Mutations in a minibinder against a bacterial DUF5615 protein

The target is a bacterial DUF5615 domain-containing protein.

Target sequence: MKFLIDAQLPRRFCDWLALAGHDALHTLDLPMGNRTTDAEIIEFADGQDRIVVTKDDDFVQSHLVHGQPRRLLLVATGNISNRELEILMNKNLLNITTALDTSHYVEVGREKLVCHG

Starting minibinder sequence: NDPEEYIMIDFDKGIYYWQVGDKPLNIYPLEKSKKGLKKLNRFIKYYRKLRRKHGLERLLRKLQ

Predicted complex (target, then binder):
Amino acid sequence: MKFLIDAQLPRRFCDWLALAGHDALHTLDLPMGNRTTDAEIIEFADGQDRIVVTKDDDFVQSHLVHGQPRRLLLVATGNISNRELEILMNKNLLNITTALDTSHYVEVGREKLVCHG
Amino acid sequence: NDPEEYIMIDFDKGIYYWQVGDKPLNIYPLEKSKKGLKKLNRFIKYYRKLRRKHGLERLLRKLQ
């Protein structure tokens, strides 16, 4: 699967996905880096058929209202250490990607996934 | 007016189900095997298709 990781998530998130055989880019590695706007993230991701991975409810709002980004993974864990996030993602990645195969909006929490559609 | 509904995959309890309001329906074990992932994929596809084509009430009747 192809992913674009929002700047609020660690760059190492891309490494976790890459080790599992996925194509992951981080927003900080885009030409505008830290200045990349939400609209630019959406345009880049949808243009390359990438799943936007974010903690930001603004992307949820835009997905629900405008259908953009087309594919969304919301990290809804609350405050979580990078180590705890790594364990969560690696332990559950097959279930997460299975859900993303058919759902355009998936929410990952500490204990569960929610498939919205 | 319609109750909130979504598909839940509960890592902690090791189950997945269709949630309608506060009621979990059609609860199945979450299997970590390749066969188990196929079952989960089919479950998600089935409910998405039925929800798209049928209203919530009709879908609930099919699950009974």

All structures and binding effects here come from computation rather than measurement, so they may be mistaken.

Q: What happens when the starting design, our first parent, takes the loop mutation F11Q?

A: The mutation is predicted to be deleterious. In the parent, F11 rests against the target's N92, E111, K112 and L113, and its backbone hydrogen-bonds to that of E111. With glutamine, the binder cannot be placed reliably. A flexible polar amide is probably a poor substitute for a broad ring that bridges a target helix and strand.

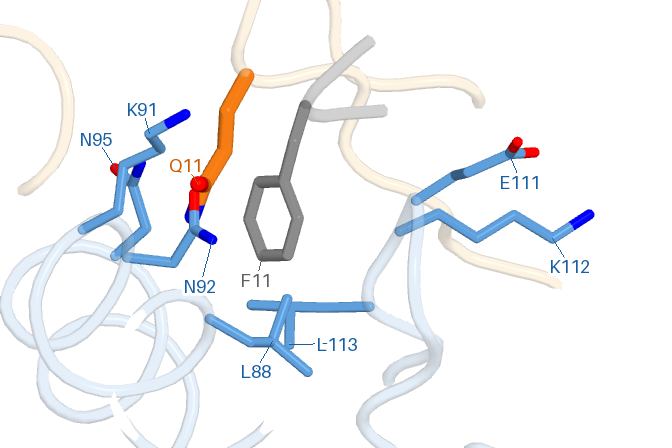
F11Q overlaid on the parent's pose, with the old side chain gray, the new one orange, and target residues including N92, E111 and L113 blue. Throughout, dashed lines are the polar contacts of just the one model drawn; some don't hold up in repeat predictions, and the text doesn't count them.

Q: How does M8W, in the binder's first strand, fare?

A: It is predicted to be deleterious. M8 lies across the target's K112 and V114, where binder and target strands pair. The candidate has no dependable docked structure, perhaps because the large, rigid indole cannot fit where methionine can bend.

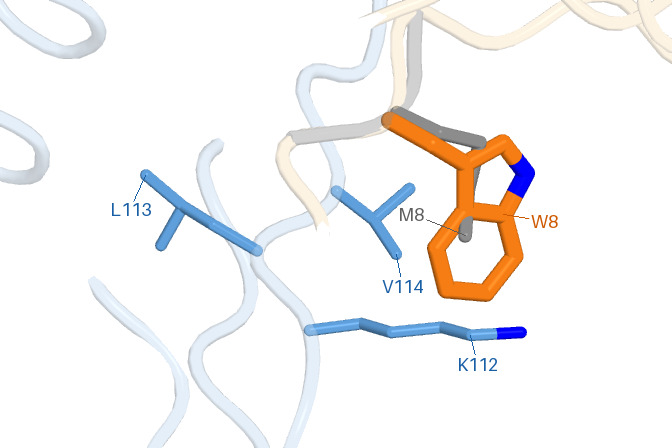
M8W beside target residues K112, L113 and V114.

Q: What about R48L, in the binder's helix?

A: This is predicted to be strongly beneficial. Arginine touches the target's T102 and hydrogen-bonds to its backbone, whereas leucine settles against the target's S103 and G117. Elsewhere, binder residues D10, L40 and I44 gain contact with the target's K112, N95 and C115 respectively, while the binder's M8 leaves K112. A compact nonpolar side chain seems to seat the helix better, outweighing the lost hydrogen bond. This candidate becomes the parent.

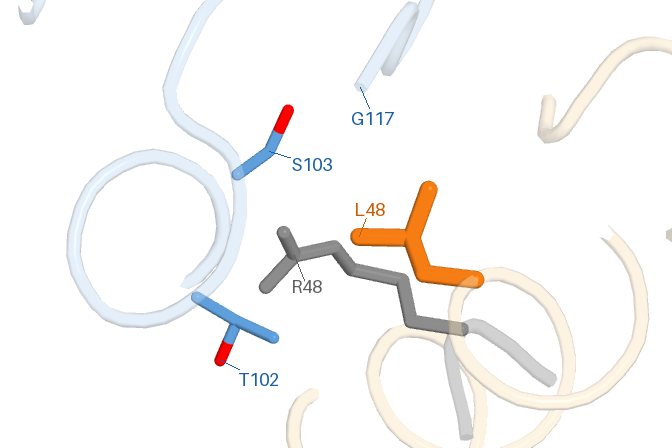
R48L with the target's T102, S103 and G117.

Q: On the same helix, what does L40F do?

A: The predicted effect is strongly deleterious. The parent's L40 fits against N95 and T98 on a target helix, and with phenylalanine no convincing complex emerges. Both side chains are hydrophobic, so the likely difficulty is the size and flat shape of the ring between the helices.

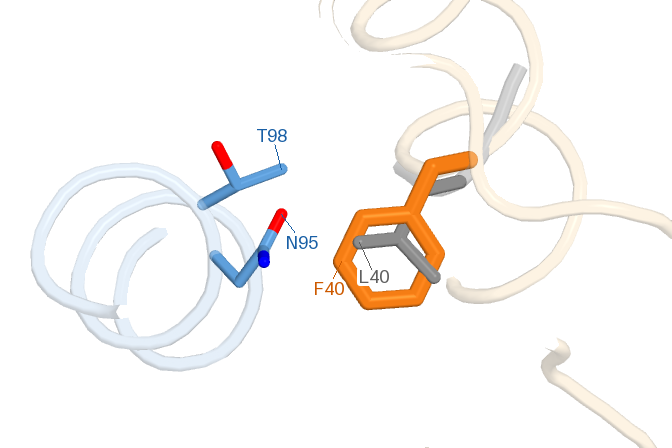
L40F near target residues N95 and T98.

Q: Suppose D10L in the first strand is combined with N41R in the helix. What follows?

A: Together they are predicted to be strongly deleterious. In the parent, D10 touches the target's K112, whose charge complements its own, and N41 hydrogen-bonds to the target's D101. Leucine removes that negative charge, while arginine might in principle suit D101. The candidate's placement is too uncertain to show what either does, and neither can be singled out.

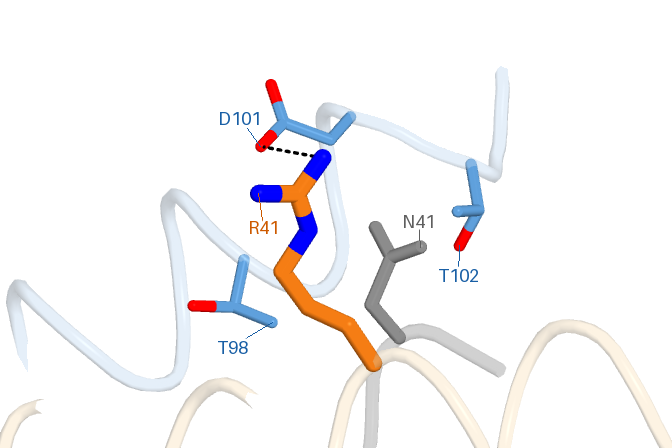
N41R with the target's T98, D101 and T102.

Q: Where does L37P, also in the helix, leave the design?

A: It is predicted to be neutral. Leucine touches the target's L94, while proline reaches L94, N95 and T98. Nearby contacts shift: the binder's N41 loses its hydrogen bond to the target's D101, the binder's K45 forms a salt bridge there instead, and the target's T98 trades binder L40 for N41. Proline often disrupts helices, but here gains and losses appear to balance. The parent keeps L37.

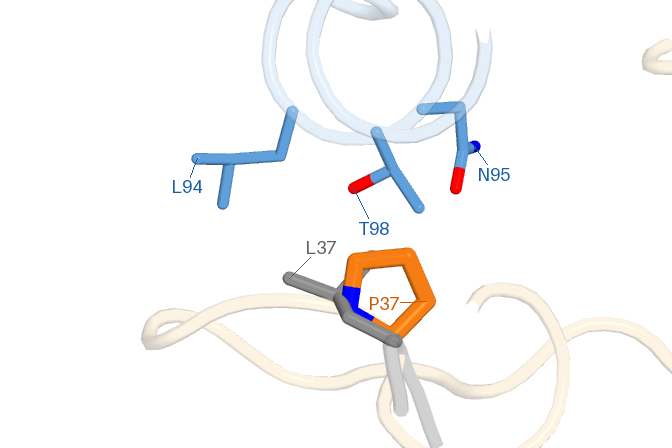
L37P alongside target residues L94, N95 and T98.

Q: What comes of pairing L30G, in a binder loop, with N41K?

A: The prediction for this pair is strongly deleterious. L30 only grazes the target's N95, and glycine keeps no consistent contact. K41 replaces the hydrogen bond to the target's D101 with a salt bridge and lies against D101 and T102. Despite some new contacts elsewhere, the binder's D12 loses its backbone hydrogen bond to the target's E111, and the binder's K45 leaves T102. Glycine may loosen the fold, but this candidate alone cannot separate the mutations.

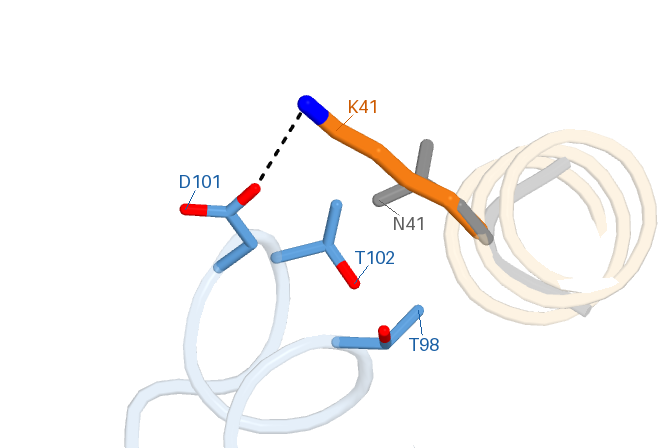
N41K near the target's T98, D101 and T102.

Q: Back in the first strand, what is the effect of I9Y?

A: I9Y is predicted to be strongly deleterious. The parent's I9 meets the target's L113 through both a backbone hydrogen bond and side-chain contact. With tyrosine, the binder finds no well-defined position. A long ring with a polar tip plausibly crowds this nonpolar spot and disturbs the strand pairing.

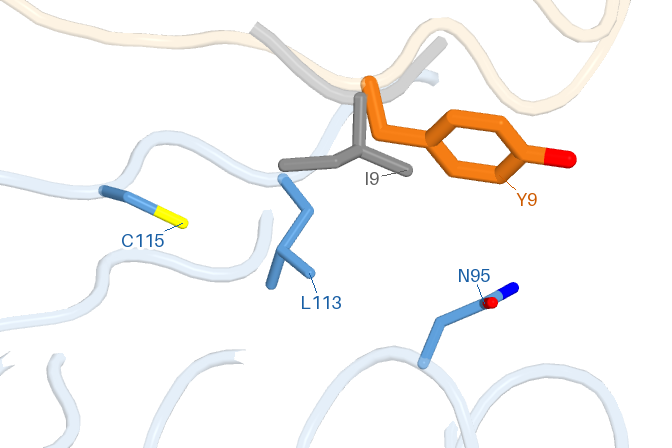
I9Y among target residues N95, L113 and C115.

Q: And the same substitution in the helix, I44Y?

A: A strongly deleterious effect is predicted. The parent's I44 nestles against the target's A99 and C115, between helix and strand. The candidate yields no trustworthy arrangement of the chains, which suggests that the space beside these small residues accepts isoleucine but not tyrosine.

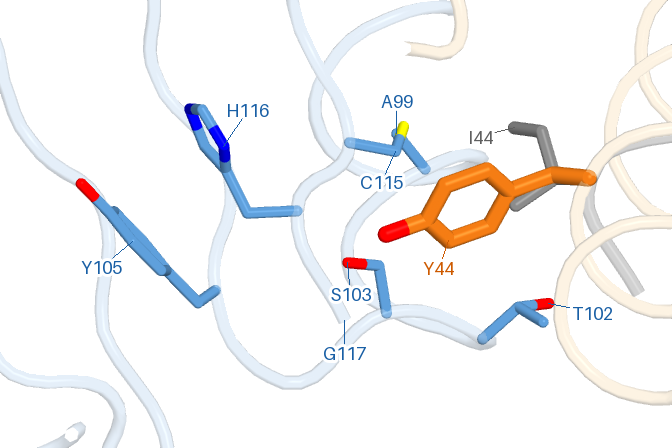
I44Y overlaid on the parent's pose, with target residues including A99, T102, Y105 and C115.

Q: How does the binder respond to Y17W, in its second strand?

A: The mutation comes out as deleterious in the prediction. Y17 just brushes the target's K112, and tryptophan makes no lasting contact. The binder's M8 regains K112, but its I7 and I44 lose side-chain contact with the target's C115, and its D12 loses the backbone bond to the target's E111. The larger ring may act indirectly, by shifting the binder's first strand.

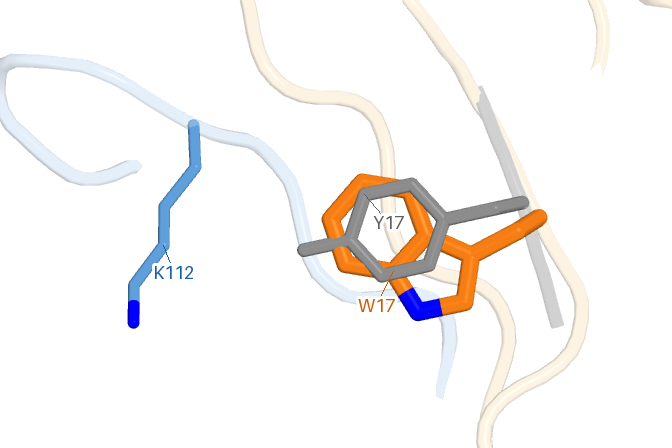
Y17W and the target's K112.

Q: Returning to the helix, what does L37F bring?

A: It is predicted to be deleterious. Phenylalanine keeps contact with the target's L94 and adds N95. However, binder residues D10, L40 and I44 come away from the target's K112, N95 and C115 respectively. Since proline is tolerated here, the trouble is probably bulk that props the helix away from the target.

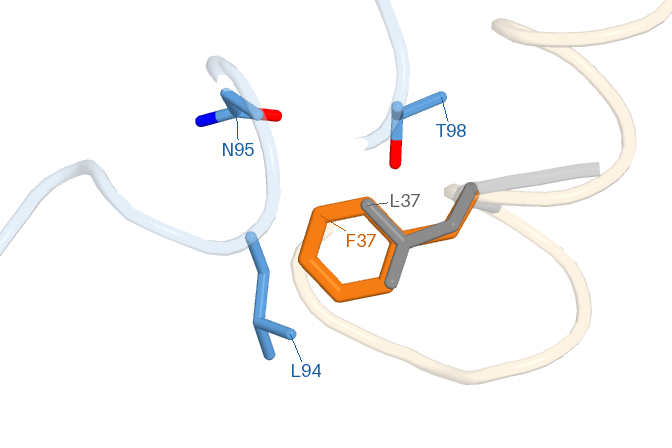
L37F beside target residues L94, N95 and T98.

Q: What if I9L in the first strand and F11N in the following loop come together?

A: The combination is predicted to be strongly deleterious. Both parent residues touch the target's L113, and F11 also spreads over the target's L88, N92, E111 and K112. No reliable complex is obtained. Losing the ring is a reasonable suspect given F11Q, but leucine also favors strands less than isoleucine does, and its share is unknown.

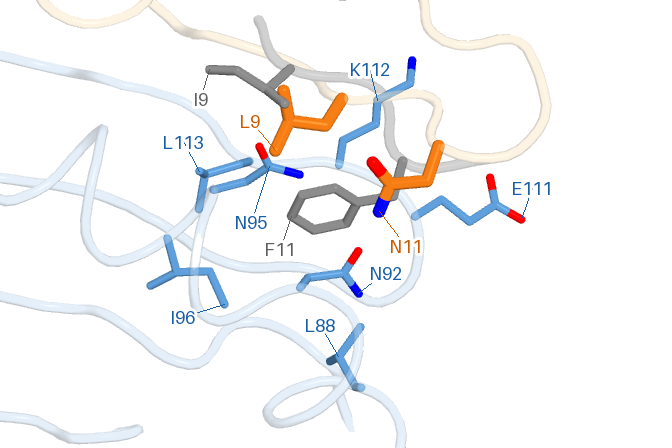
F11N and I9L overlaid on the parent's pose, with target residues including L88, N92, E111 and L113.

Q: How about I7Y in the first strand, together with the loop mutation L30N?

A: These mutations are predicted to be strongly deleterious. The parent's I7 pairs its backbone with the target's C115 and leans on that residue, while its L30 has only glancing contact with the target's N95. How the candidate docks is unresolved. Tyrosine might crowd the paired strands, or asparagine might unsettle the loop.

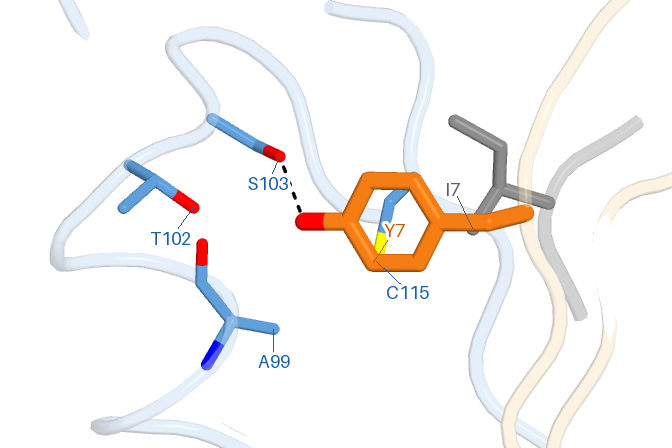
I7Y with the target's A99, T102, S103 and C115.

Q: What results from M8V in the first strand plus D12I in the adjoining loop?

A: The pair is predicted to be beneficial. V8 touches the target's K112, where the parent's methionine touches V114. D12 has a backbone hydrogen bond to the target's E111 but also holds a negative charge near that glutamate, and I12 keeps contact without either. Binder residues D10, L40 and I44 give up contacts too. Relief of repulsion and valine's preference for strands could each explain the gain. Both mutations pass into the new parent.

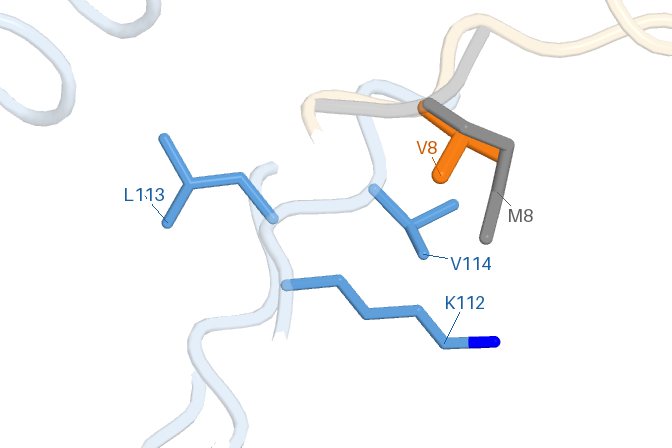
M8V next to target residues K112, L113 and V114.

Q: On this parent, what does N41K do by itself?

A: Alone, it is predicted to be beneficial. Asparagine's hydrogen bond to the target's D101 gives way to a salt bridge, and the longer side chain lies along the target's D101 and T102. This casts suspicion on L30G in the earlier pair, although the parent has changed since then. K41 is carried forward.

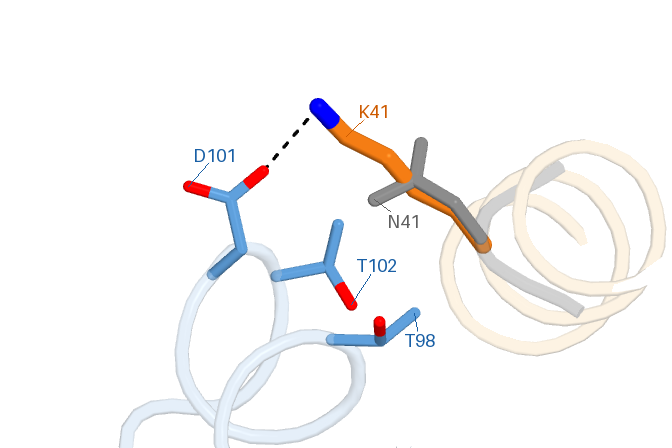
N41K alongside target residues T98, D101 and T102.

Q: At the same position, how does K41Y compare?

A: The predicted effect is neutral. Tyrosine gives up the salt bridge but still covers the target's D101 and T102, and binder residues L40 and I44 gain contact with the target's N95 and T102 respectively. Added packing apparently can stand in for the charge pair. The parent retains lysine.

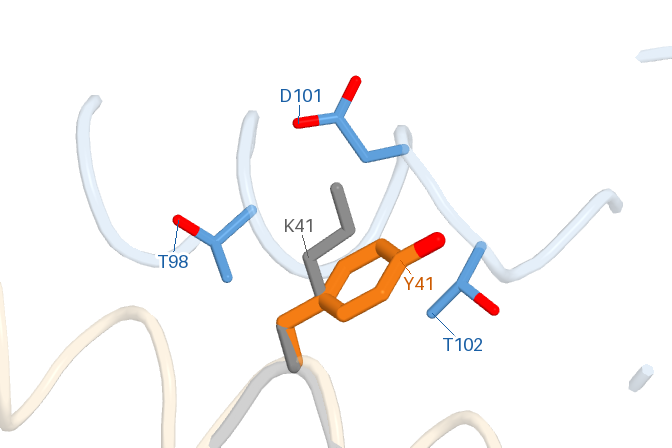
K41Y with the target's T98, D101 and T102.

Q: Farther along the helix, what happens with L48A?

A: This mutation is predicted to be strongly deleterious. Leucine reaches the target's S103 and G117, whereas alanine has no persistent contact, and the side chain of the binder's I7 also slips off the target's C115. Being nonpolar seems insufficient here without the length to reach the surface.

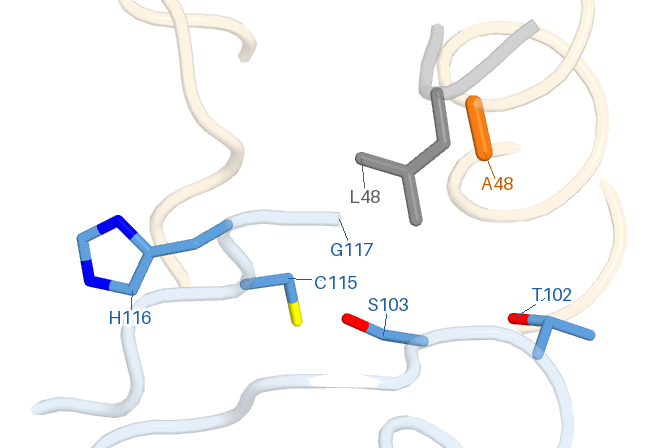
L48A near target residues including T102, S103 and G117.

Q: In the first strand, what is the outcome of V8E?

A: It is predicted to be strongly deleterious. Glutamate keeps valine's contact with the target's K112 and even adds a salt bridge. The binder's L37 gains the target's N95, while its I7 loses side-chain contact with the target's C115. These contacts do not explain so large a drop, though glutamate's weaker preference for strands may contribute.

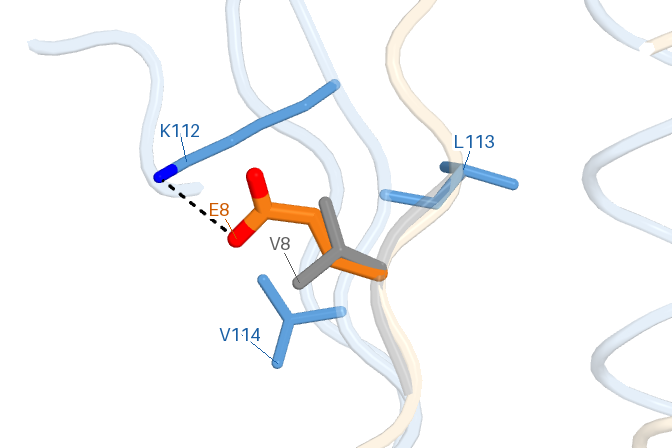
V8E beside the target's K112, L113 and V114.

The best design overall carries M8V, D12I, N41K and R48L. Together they are predicted to be strongly beneficial relative to the start, and the interface is modelled with confidence.

Final sequence: NDPEEYIVIDFIKGIYYWQVGDKPLNIYPLEKSKKGLKKLKRFIKYYLKLRRKHGLERLLRKLQ

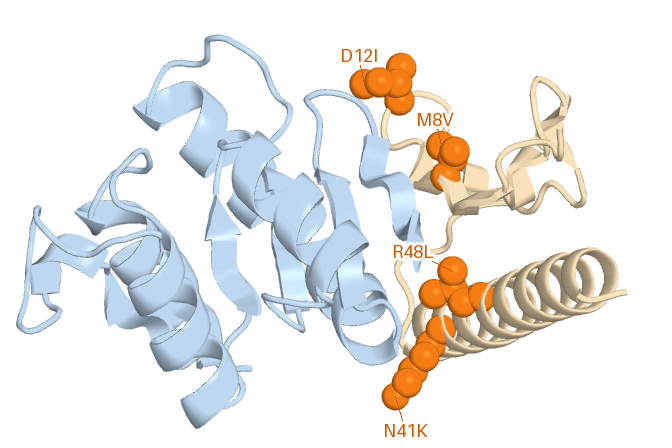
The final complex, with the target pale blue, the binder pale orange, and side chains that differ from the start as orange spheres.

What, then, does this target want? The predictions favor a binder strand paired with the target's own, with I7 and I9 hydrogen-bonded to the target's C115 and L113, followed by an aromatic F11 reaching the target's L88 and N92. They also favor valine at binder position 8 together with uncharged isoleucine at 12, beside the target's E111.

Along the binder's helix, the predictions favor moderately sized aliphatic side chains at 37, 40 and 44, facing the target's L94, T98 and A99. Leucine at 48, against the target's S103 and G117, gives the largest predicted gain. Position 41 does best with a side chain covering the target's D101 and T102, whether lysine or tyrosine.

The predictions argue against new or larger aromatic rings at binder positions 8, 9, 17, 37, 40 and 44, a polar amide at 11, alanine at 48 and glutamate at 8. Less certainly, because they change only in paired mutations, I7, D10 and L30 are best kept.